The target is the FAD assembly factor SdhE from Arthrobacter, or possibly one domain of it. Its binding site is mostly helical, with an exposed nonpolar patch, an adjoining loop and a run of acidic side chains.

Target sequence: MEASHLDKQRKLTWLAIRTADLNLQDVWVRYFSLAGSVDEYELDAYLHGLIVLPPLECDLIAEAVNELIDEIPPLPRAPYRADLST

The binder is an 86-residue minibinder that meets this site with three helices.

Starting sequence: SEREELRREIEEMHRRNLERLRELREAAAENVERFLAANDSARSRRDGREALEHFDRRIENVERGMAELLTDEGLERLAEIRRRSR

Co-folded model of the target and the binder:
Amino acid sequence: MEASHLDKQRKLTWLAIRTADLNLQDVWVRYFSLAGSVDEYELDAYLHGLIVLPPLECDLIAEAVNELIDEIPPLPRAPYRADLST
Amino acid sequence: SEREELRREIEEMHRRNLERLRELREAAAENVERFLAANDSARSRRDGREALEHFDRRIENVERGMAELLTDEGLERLAEIRRRSR
């Protein structure tokens, strides 16, 4: 994998985490349940661009993030008048 | 088979990850005990209980995710991630 693709993956993963307002500890714990082997300090360092991780670990982090995103409850929707009828 | 080998590999990684998580939980409990020895109050006891309860809930979430990974569906998804990461 090219170095530019790894850095793009990191940046977009970090953007997803910030946009969804995910807690980094929750991401790391989910990543751990996926058999990830990187500790929390290394995960934090990776996301901030301070170290490089193997491609598999990067993909497991991405999977953990996406699983957490999928668990976010949908926002409430406004009802039409008809939805309030019995 | 390849699936059985992946399952065994993941089970070993899960055992190591759970051991690491339990060590972290134990360290947190020791830190709470030290804090209470210096600052014992109703608030301090409540804060300590809540910190450990949060940790325990996260361990439970990891265990559930590990169990989900070890299903046929979970192992196939992981195998796909590993293939694409090469």

Nothing here has been measured: all structures and outcomes are computational predictions.

Binder helix 1 covers the nonpolar patch and the loop. Its I10, M13 and H14 gather around target A35, while N17, R20 and L21 lie against target F32, with L21 also reaching target W28. H14 and N17 add hydrogen bonds to the target's backbone. On helix 2, binder R58, V62, M66 and L69 follow target Q25, V29, S33 and L34. On helix 3, binder R77, I81, R82 and S85 face target L56, D59 and E63.

Each trial alters the working design, meaning the best binder so far, and is compared with it. Substitutions are always in the binder and carry forward only when the trial improves on that design.

The first trial, S85→A, is predicted to destabilize the complex severely. The serine rests against target L56 and hydrogen-bonds to target D59. With alanine there, the binder can no longer be placed on the target with confidence. The two side chains differ only by a hydroxyl, which suggests that this small polar group helps seat helix 3.

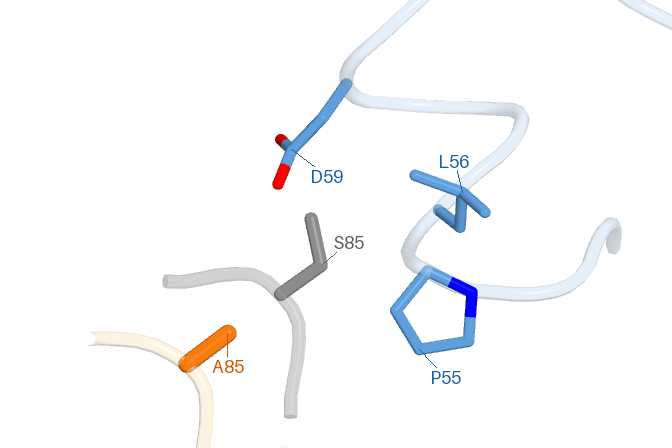
S85→A overlaid on the earlier pose, with the old side chain in gray, the new one in orange and target P55, L56 and D59 in blue. Here and below, any dashes link polar atoms that lie close in one sampled model; the text follows the consensus of the predictions, so the two can differ.

The substitution R77→K is predicted to stabilize the complex. Arginine at this helix 3 position forms a salt bridge with target E63, whereas lysine pairs with both E63 and E67. These glutamates are one helical turn apart, and the compact charged tip of lysine may fit between them more easily. K77 becomes part of the working design.

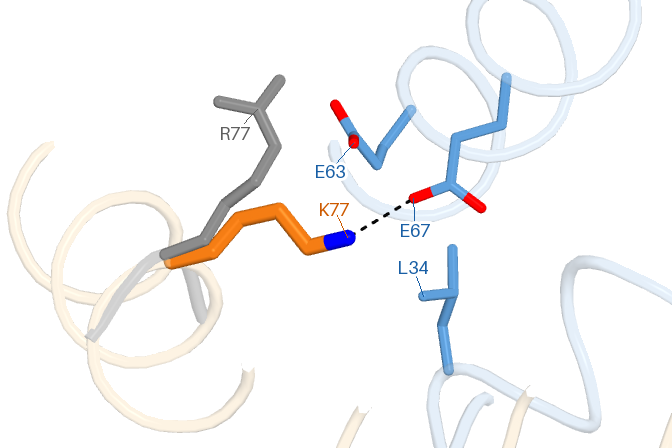
R77→K beside target L34, E63 and E67.

Together, H14→F and V62→A are predicted to destabilize the complex greatly. Binder H14 hydrogen-bonds to the backbone of target S33 and touches A35, while binder V62 covers target V29. Phenylalanine cannot make that bond, and alanine offers less nonpolar surface than valine. The variant has no reliable binding geometry, and either loss could be responsible.

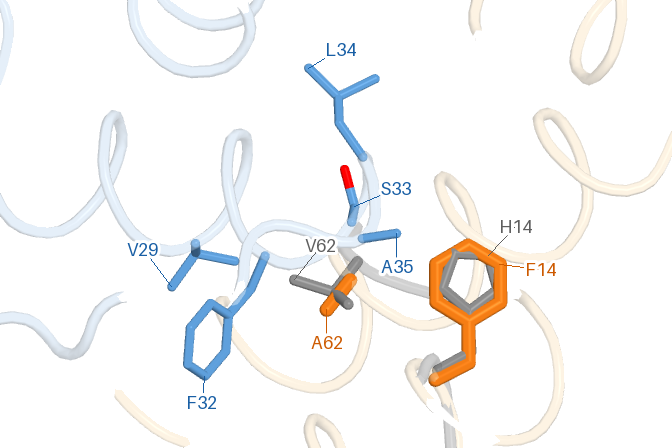
H14→F and V62→A with target V29, F32, S33 and A35.

With R20→A, the predicted stability of the complex stays about the same. The arginine on helix 1 leans on target F32, but alanine makes no lasting contact, and the hydrogen bond from binder R58 to target Q25 also disappears. These interactions seem dispensable in this design. As nothing is gained, R20 stays.

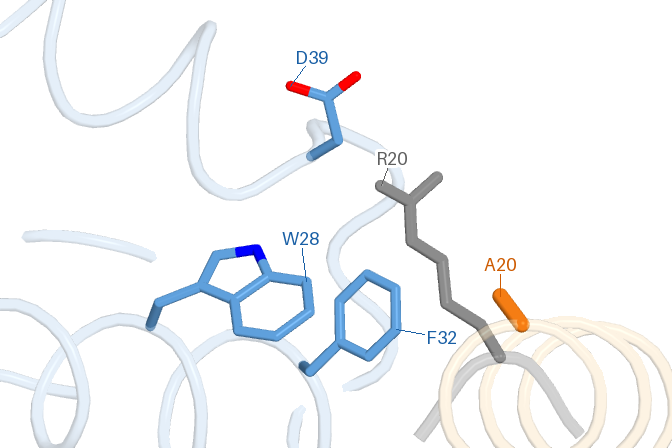
R20→A near target W28, F32 and D39.

The next trial pairs L78→F with R82→F on helix 3, and the prediction is a much less stable complex. Binder L78 only grazes target L34 and L60, and binder R82 lies against target L56. With both phenylalanines present, no dependable pose emerges. Nearby leucines might seem to invite aromatic rings, but the rings may be too bulky, or losing a positive charge near an acidic surface may be costly.

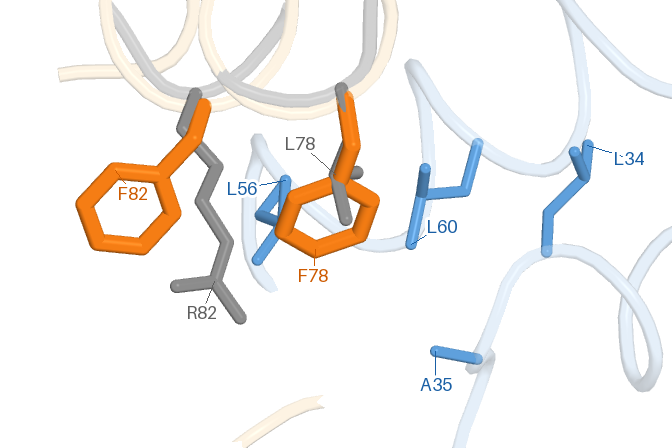
L78→F and R82→F facing target L34, A35, L56 and L60.

Introducing I81→Y and S85→Y is predicted to destabilize the complex sharply. In the working design, I81 sits against target L60 and E63, and S85 against target L56 and D59. The variant's placement is too uncertain to give new contacts. Two large rings on the same face could plausibly hold helix 3 away from the target, although their effects cannot be separated.

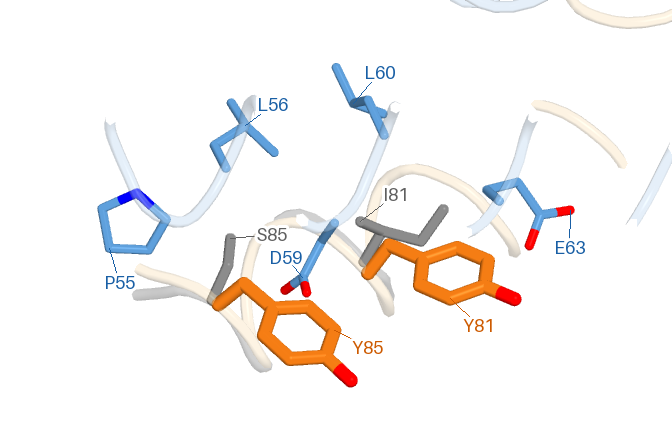
I81→Y and S85→Y superimposed on the earlier pose, with target L56, D59, L60 and E63.

For I10→L, a large destabilization is predicted. The isoleucine on helix 1 contacts target A35, and the leucine variant finds no convincing position on the target. The two residues are the same size, but isoleucine branches closer to the backbone. The shape of the side chain therefore appears to matter here, though the contacts alone do not explain so large an effect.

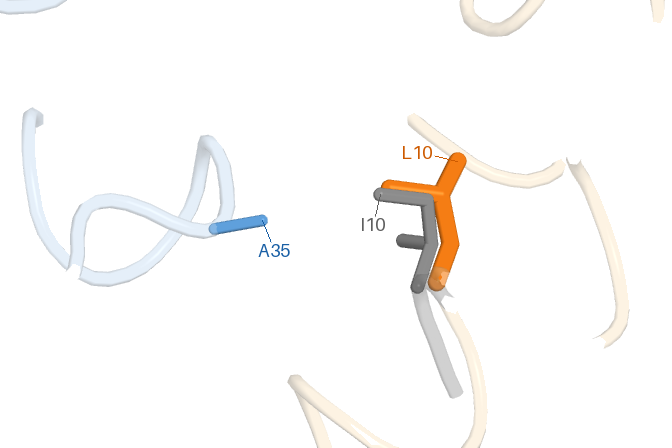
I10→L next to target A35.

The helix 2 substitution F55→I leaves predicted stability essentially unchanged. Neither side chain has a persistent contact with the target, so exchanging one nonpolar group for another probably does little to the interface. The working design keeps F55.

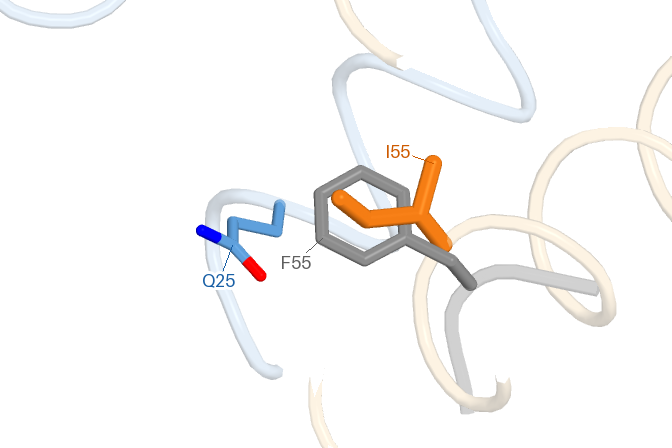
F55→I shown with target Q25.

Combining L24→R with S85→R is predicted to destabilize the complex heavily. Binder L24 brushes target W28, and binder S85 fits against target L56 and D59. Arginine at 85 could in principle pair with that aspartate, yet the variant yields no trustworthy pose. Along with the alanine and tyrosine variants, this is consistent with a need for a small polar residue at 85, although the new charge at 24 may also contribute.

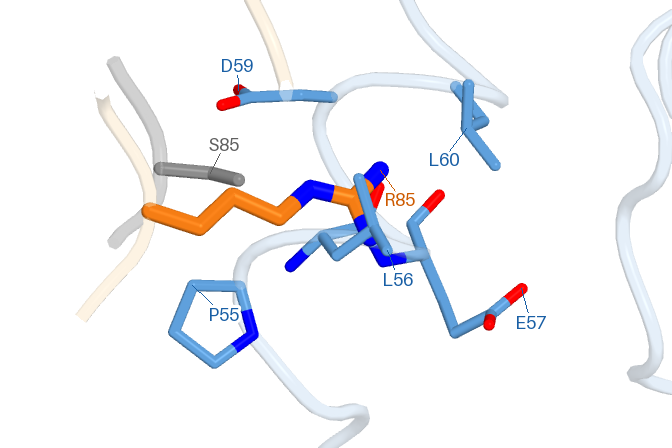
S85→R laid over the earlier pose, with target P55, L56, E57, D59 and L60.

R58→K is predicted neither to stabilize nor to destabilize the complex appreciably. From helix 2, both side chains hydrogen-bond to target Q25 and lie along Q25 and V29. Each has a hydrocarbon stem ending in a hydrogen-bond donor, which likely explains why they are interchangeable. The lysine is not carried forward.

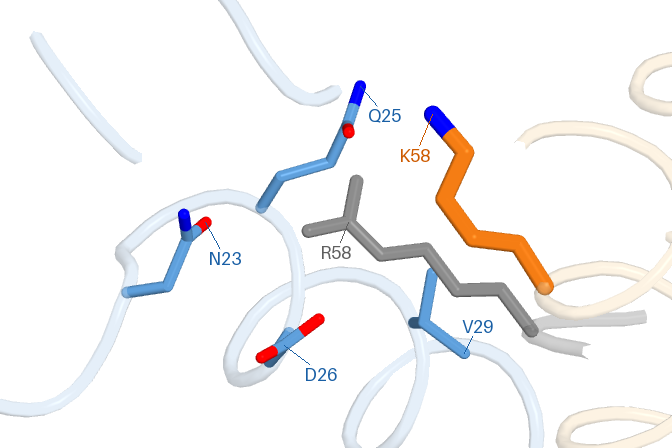
R58→K among target N23, Q25, D26 and V29.

Under I81→K, the complex is predicted to become far less stable. Isoleucine provides a branched nonpolar surface against target L60 and E63, and the lysine variant cannot be positioned with any certainty. Contact with the target's leucine may be worth more here than a possible attraction to its glutamate. An acidic neighbor is not sufficient reason to add a positive charge.

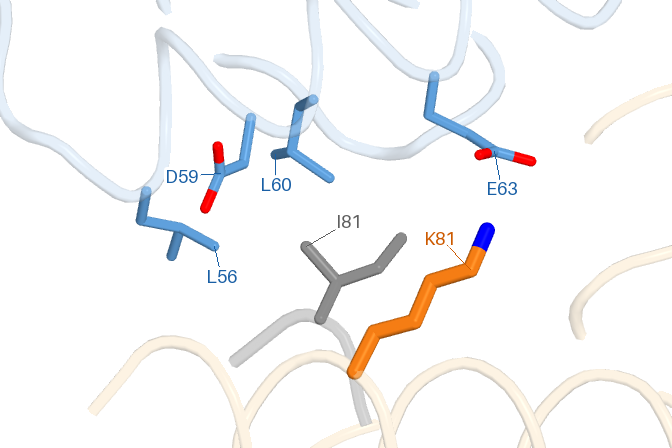
I81→K mapped onto the earlier pose, with target L56, D59, L60 and E63.

A trial of L21→F with R58→M is predicted to destabilize the complex strongly. Binder L21 nestles against target W28 and F32, and binder R58 donates a hydrogen bond to target Q25. Phenylalanine may crowd the two aromatic rings, while methionine keeps a long stem but lacks the donor. With no clear pose for the variant, both explanations remain open.

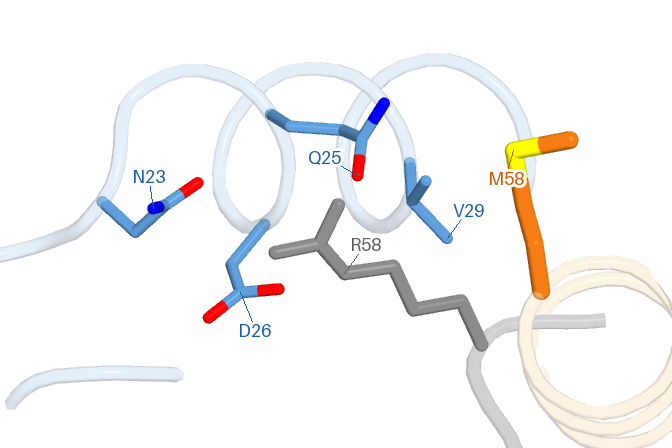
R58→M alongside target N23, Q25, D26 and V29.

G65→A brings a steep drop in the predicted stability of the complex. This helix 2 glycine makes only glancing contact with target S33, yet adding a methyl group leaves the binding mode unresolved. Alanine usually suits a helix better than glycine does, so the likely problem is lack of room. A position with little contact can still matter by allowing a close approach.

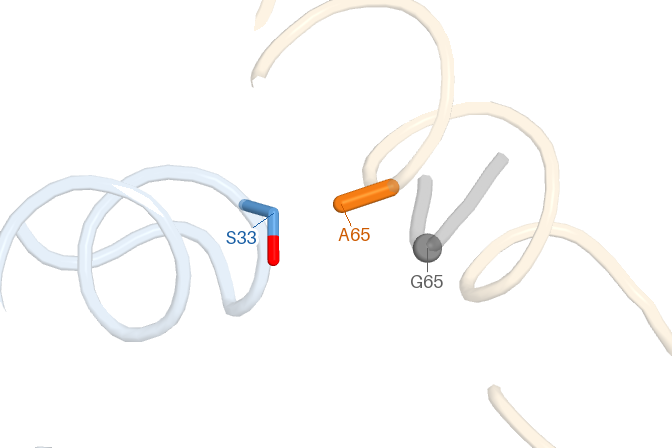
G65→A opposite target S33.

The substitution N17→V is predicted to destabilize the complex greatly. The asparagine on helix 1 touches target F32 and hydrogen-bonds to the backbone of F32 and G36, where a target helix gives way to a loop. Backbone groups at helix ends often lack partners, and an amide side chain suits them well. Valine cannot supply those bonds, which may be why the variant has no well-defined pose.

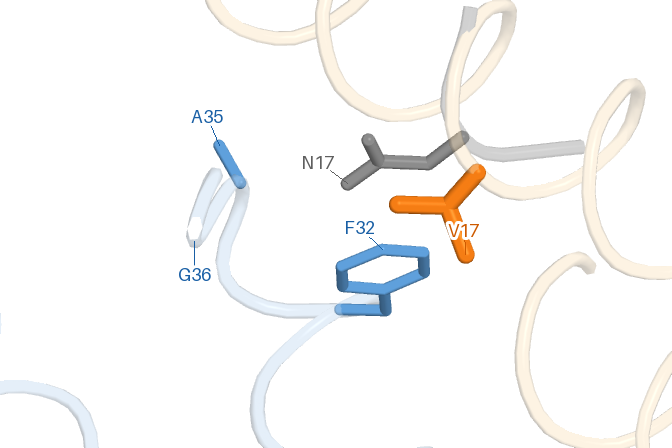
N17→V set onto the earlier pose, with target F32, A35 and G36.

Made together, R58→Y and N61→D are predicted to stabilize the complex. Tyrosine preserves the hydrogen bond to target Q25 and the packing against Q25 and V29, and adds a hydrogen bond to target D26. Binder position 61 goes from no sustained contact to a light touch on target V29. The contacts point to the tyrosine, whose ring can cover a surface while presenting a hydroxyl, but neither substitution is tested alone. Both enter the working design alongside K77.

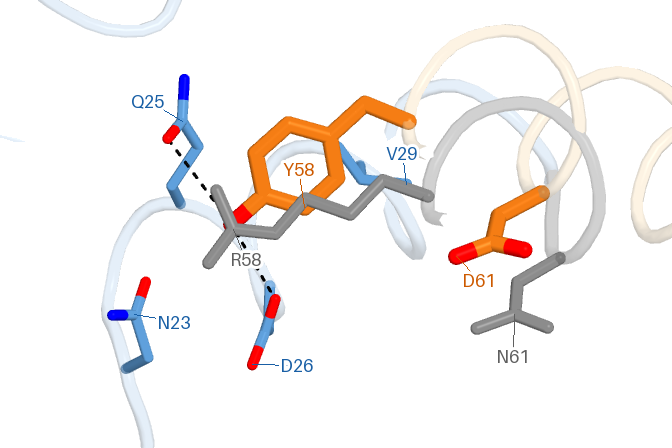
R58→Y and N61→D with target N23, Q25, D26 and V29.

When H14→F is paired with H54→R, predicted stability hardly moves. Phenylalanine gives up the histidine's backbone hydrogen bond but lies against target S33 and A35. Arginine just reaches target Q25, where binder H54 has no steady partner. Elsewhere, binder S85 gains contact with target P55, and binder V62 loses contact with target V29.

Tolerance of F14 here casts suspicion on V62→A in the earlier pairing, though the surrounding sequence now differs. The working design retains both histidines.

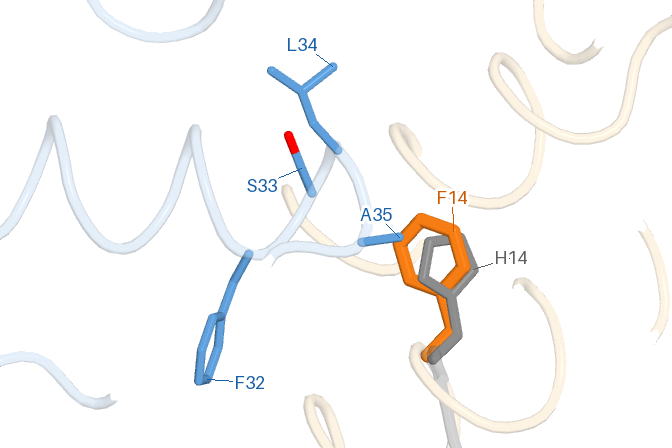
H14→F against target F32, S33, L34 and A35.

For V62→L, the prediction is a more stable complex. Valine contacts target V29 and S33, while the longer leucine contacts F32 and S33. Reaching the aromatic ring from helix 2 apparently outweighs several costs: binder L21 loses its contact with target F32, binder Y58 loses its hydrogen bond to target D26, and binder D61 comes close to the like charge of D26. L62 joins the working design.

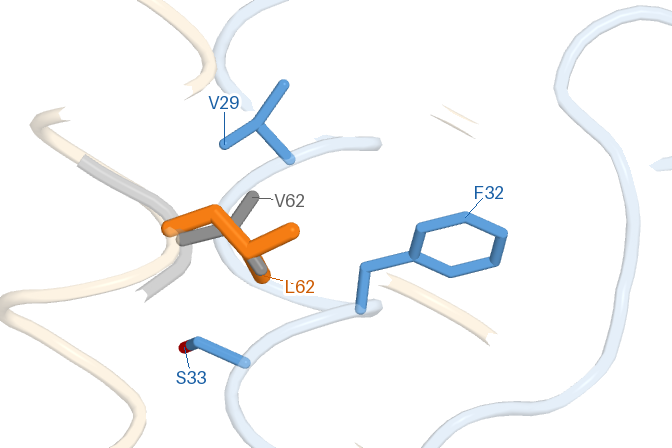
V62→L beside target V29, F32 and S33.

The combination of R20→L and Y58→E is predicted to destabilize the complex substantially. Binder R20 now forms a salt bridge with target D39 as well as touching F32, and leucine keeps only the F32 contact. Glutamate at 58 still meets target V29, but gives up the tyrosine's contacts with Q25 and puts a negative charge near target D26. A new hydrogen bond from binder H54 to target Q25 does not make up the difference.

Repulsion is a plausible cause, especially with binder D61 already nearby. The earlier neutral result for R20→A fits that reading, but it comes from a design without the D39 salt bridge, so both substitutions may count.

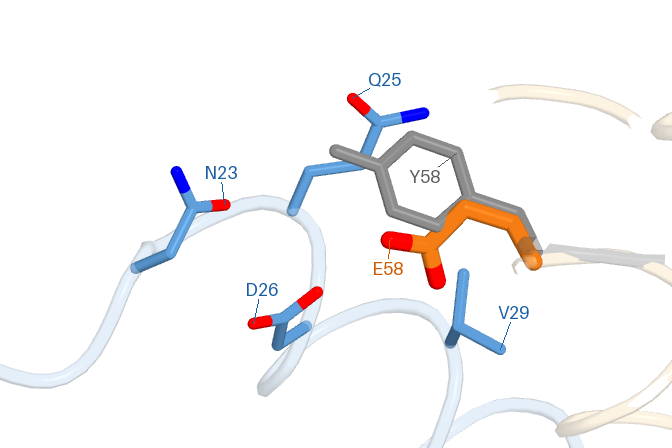
Y58→E near target N23, Q25, D26 and V29.

The best design overall carries R58→Y, N61→D, V62→L and R77→K. Its interface is modelled with confidence, and its complex is predicted to be far more stable than that of the starting design.

Final sequence: SEREELRREIEEMHRRNLERLRELREAAAENVERFLAANDSARSRRDGREALEHFDRYIEDLERGMAELLTDEGLEKLAEIRRRSR

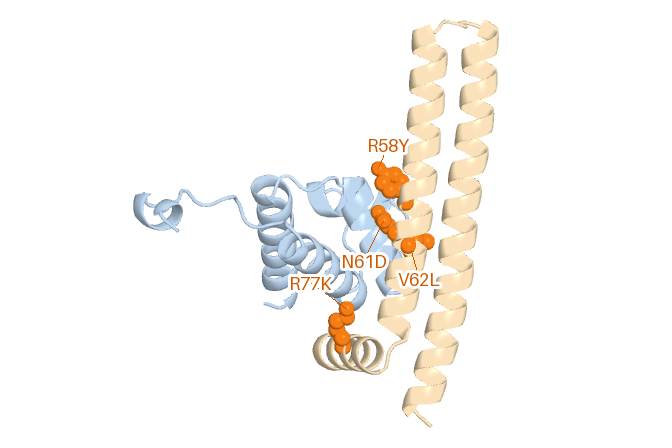
The whole final complex, with the target in pale blue, the binder in pale orange and the side chains that differ from the start as orange spheres.

On binder helix 1, the predictions favor isoleucine at 10 against target A35 and asparagine at 17 to bond with the backbone of target F32 and G36. Leucines at 21 and 24 cover target W28 in the best design. Position 14 appears to accept histidine or phenylalanine, and R20, though dispensable early on, ends up paired with target D39.

On helix 2, they favor a residue at 58 that both covers target V29 and hydrogen-bonds to target Q25, with tyrosine, accompanied by D61, faring best. Leucine is preferred at 62, where it reaches target F32, and glycine at 65. On helix 3, the preferred set is lysine at 77 for target E63 and E67, isoleucine at 81 against target L60, and a small polar serine at 85 beside target L56 and D59.

The predictions argue against adding bulky rings to the contact face of helix 3, filling the space at 65, removing the polar groups at 17 or 85, or placing lysine at 81. A negative charge at 58 is probably best avoided too. Even conservative substitutions need checking one position at a time, since leucine is predicted to stabilize the complex at 62 and to destabilize it greatly at 10.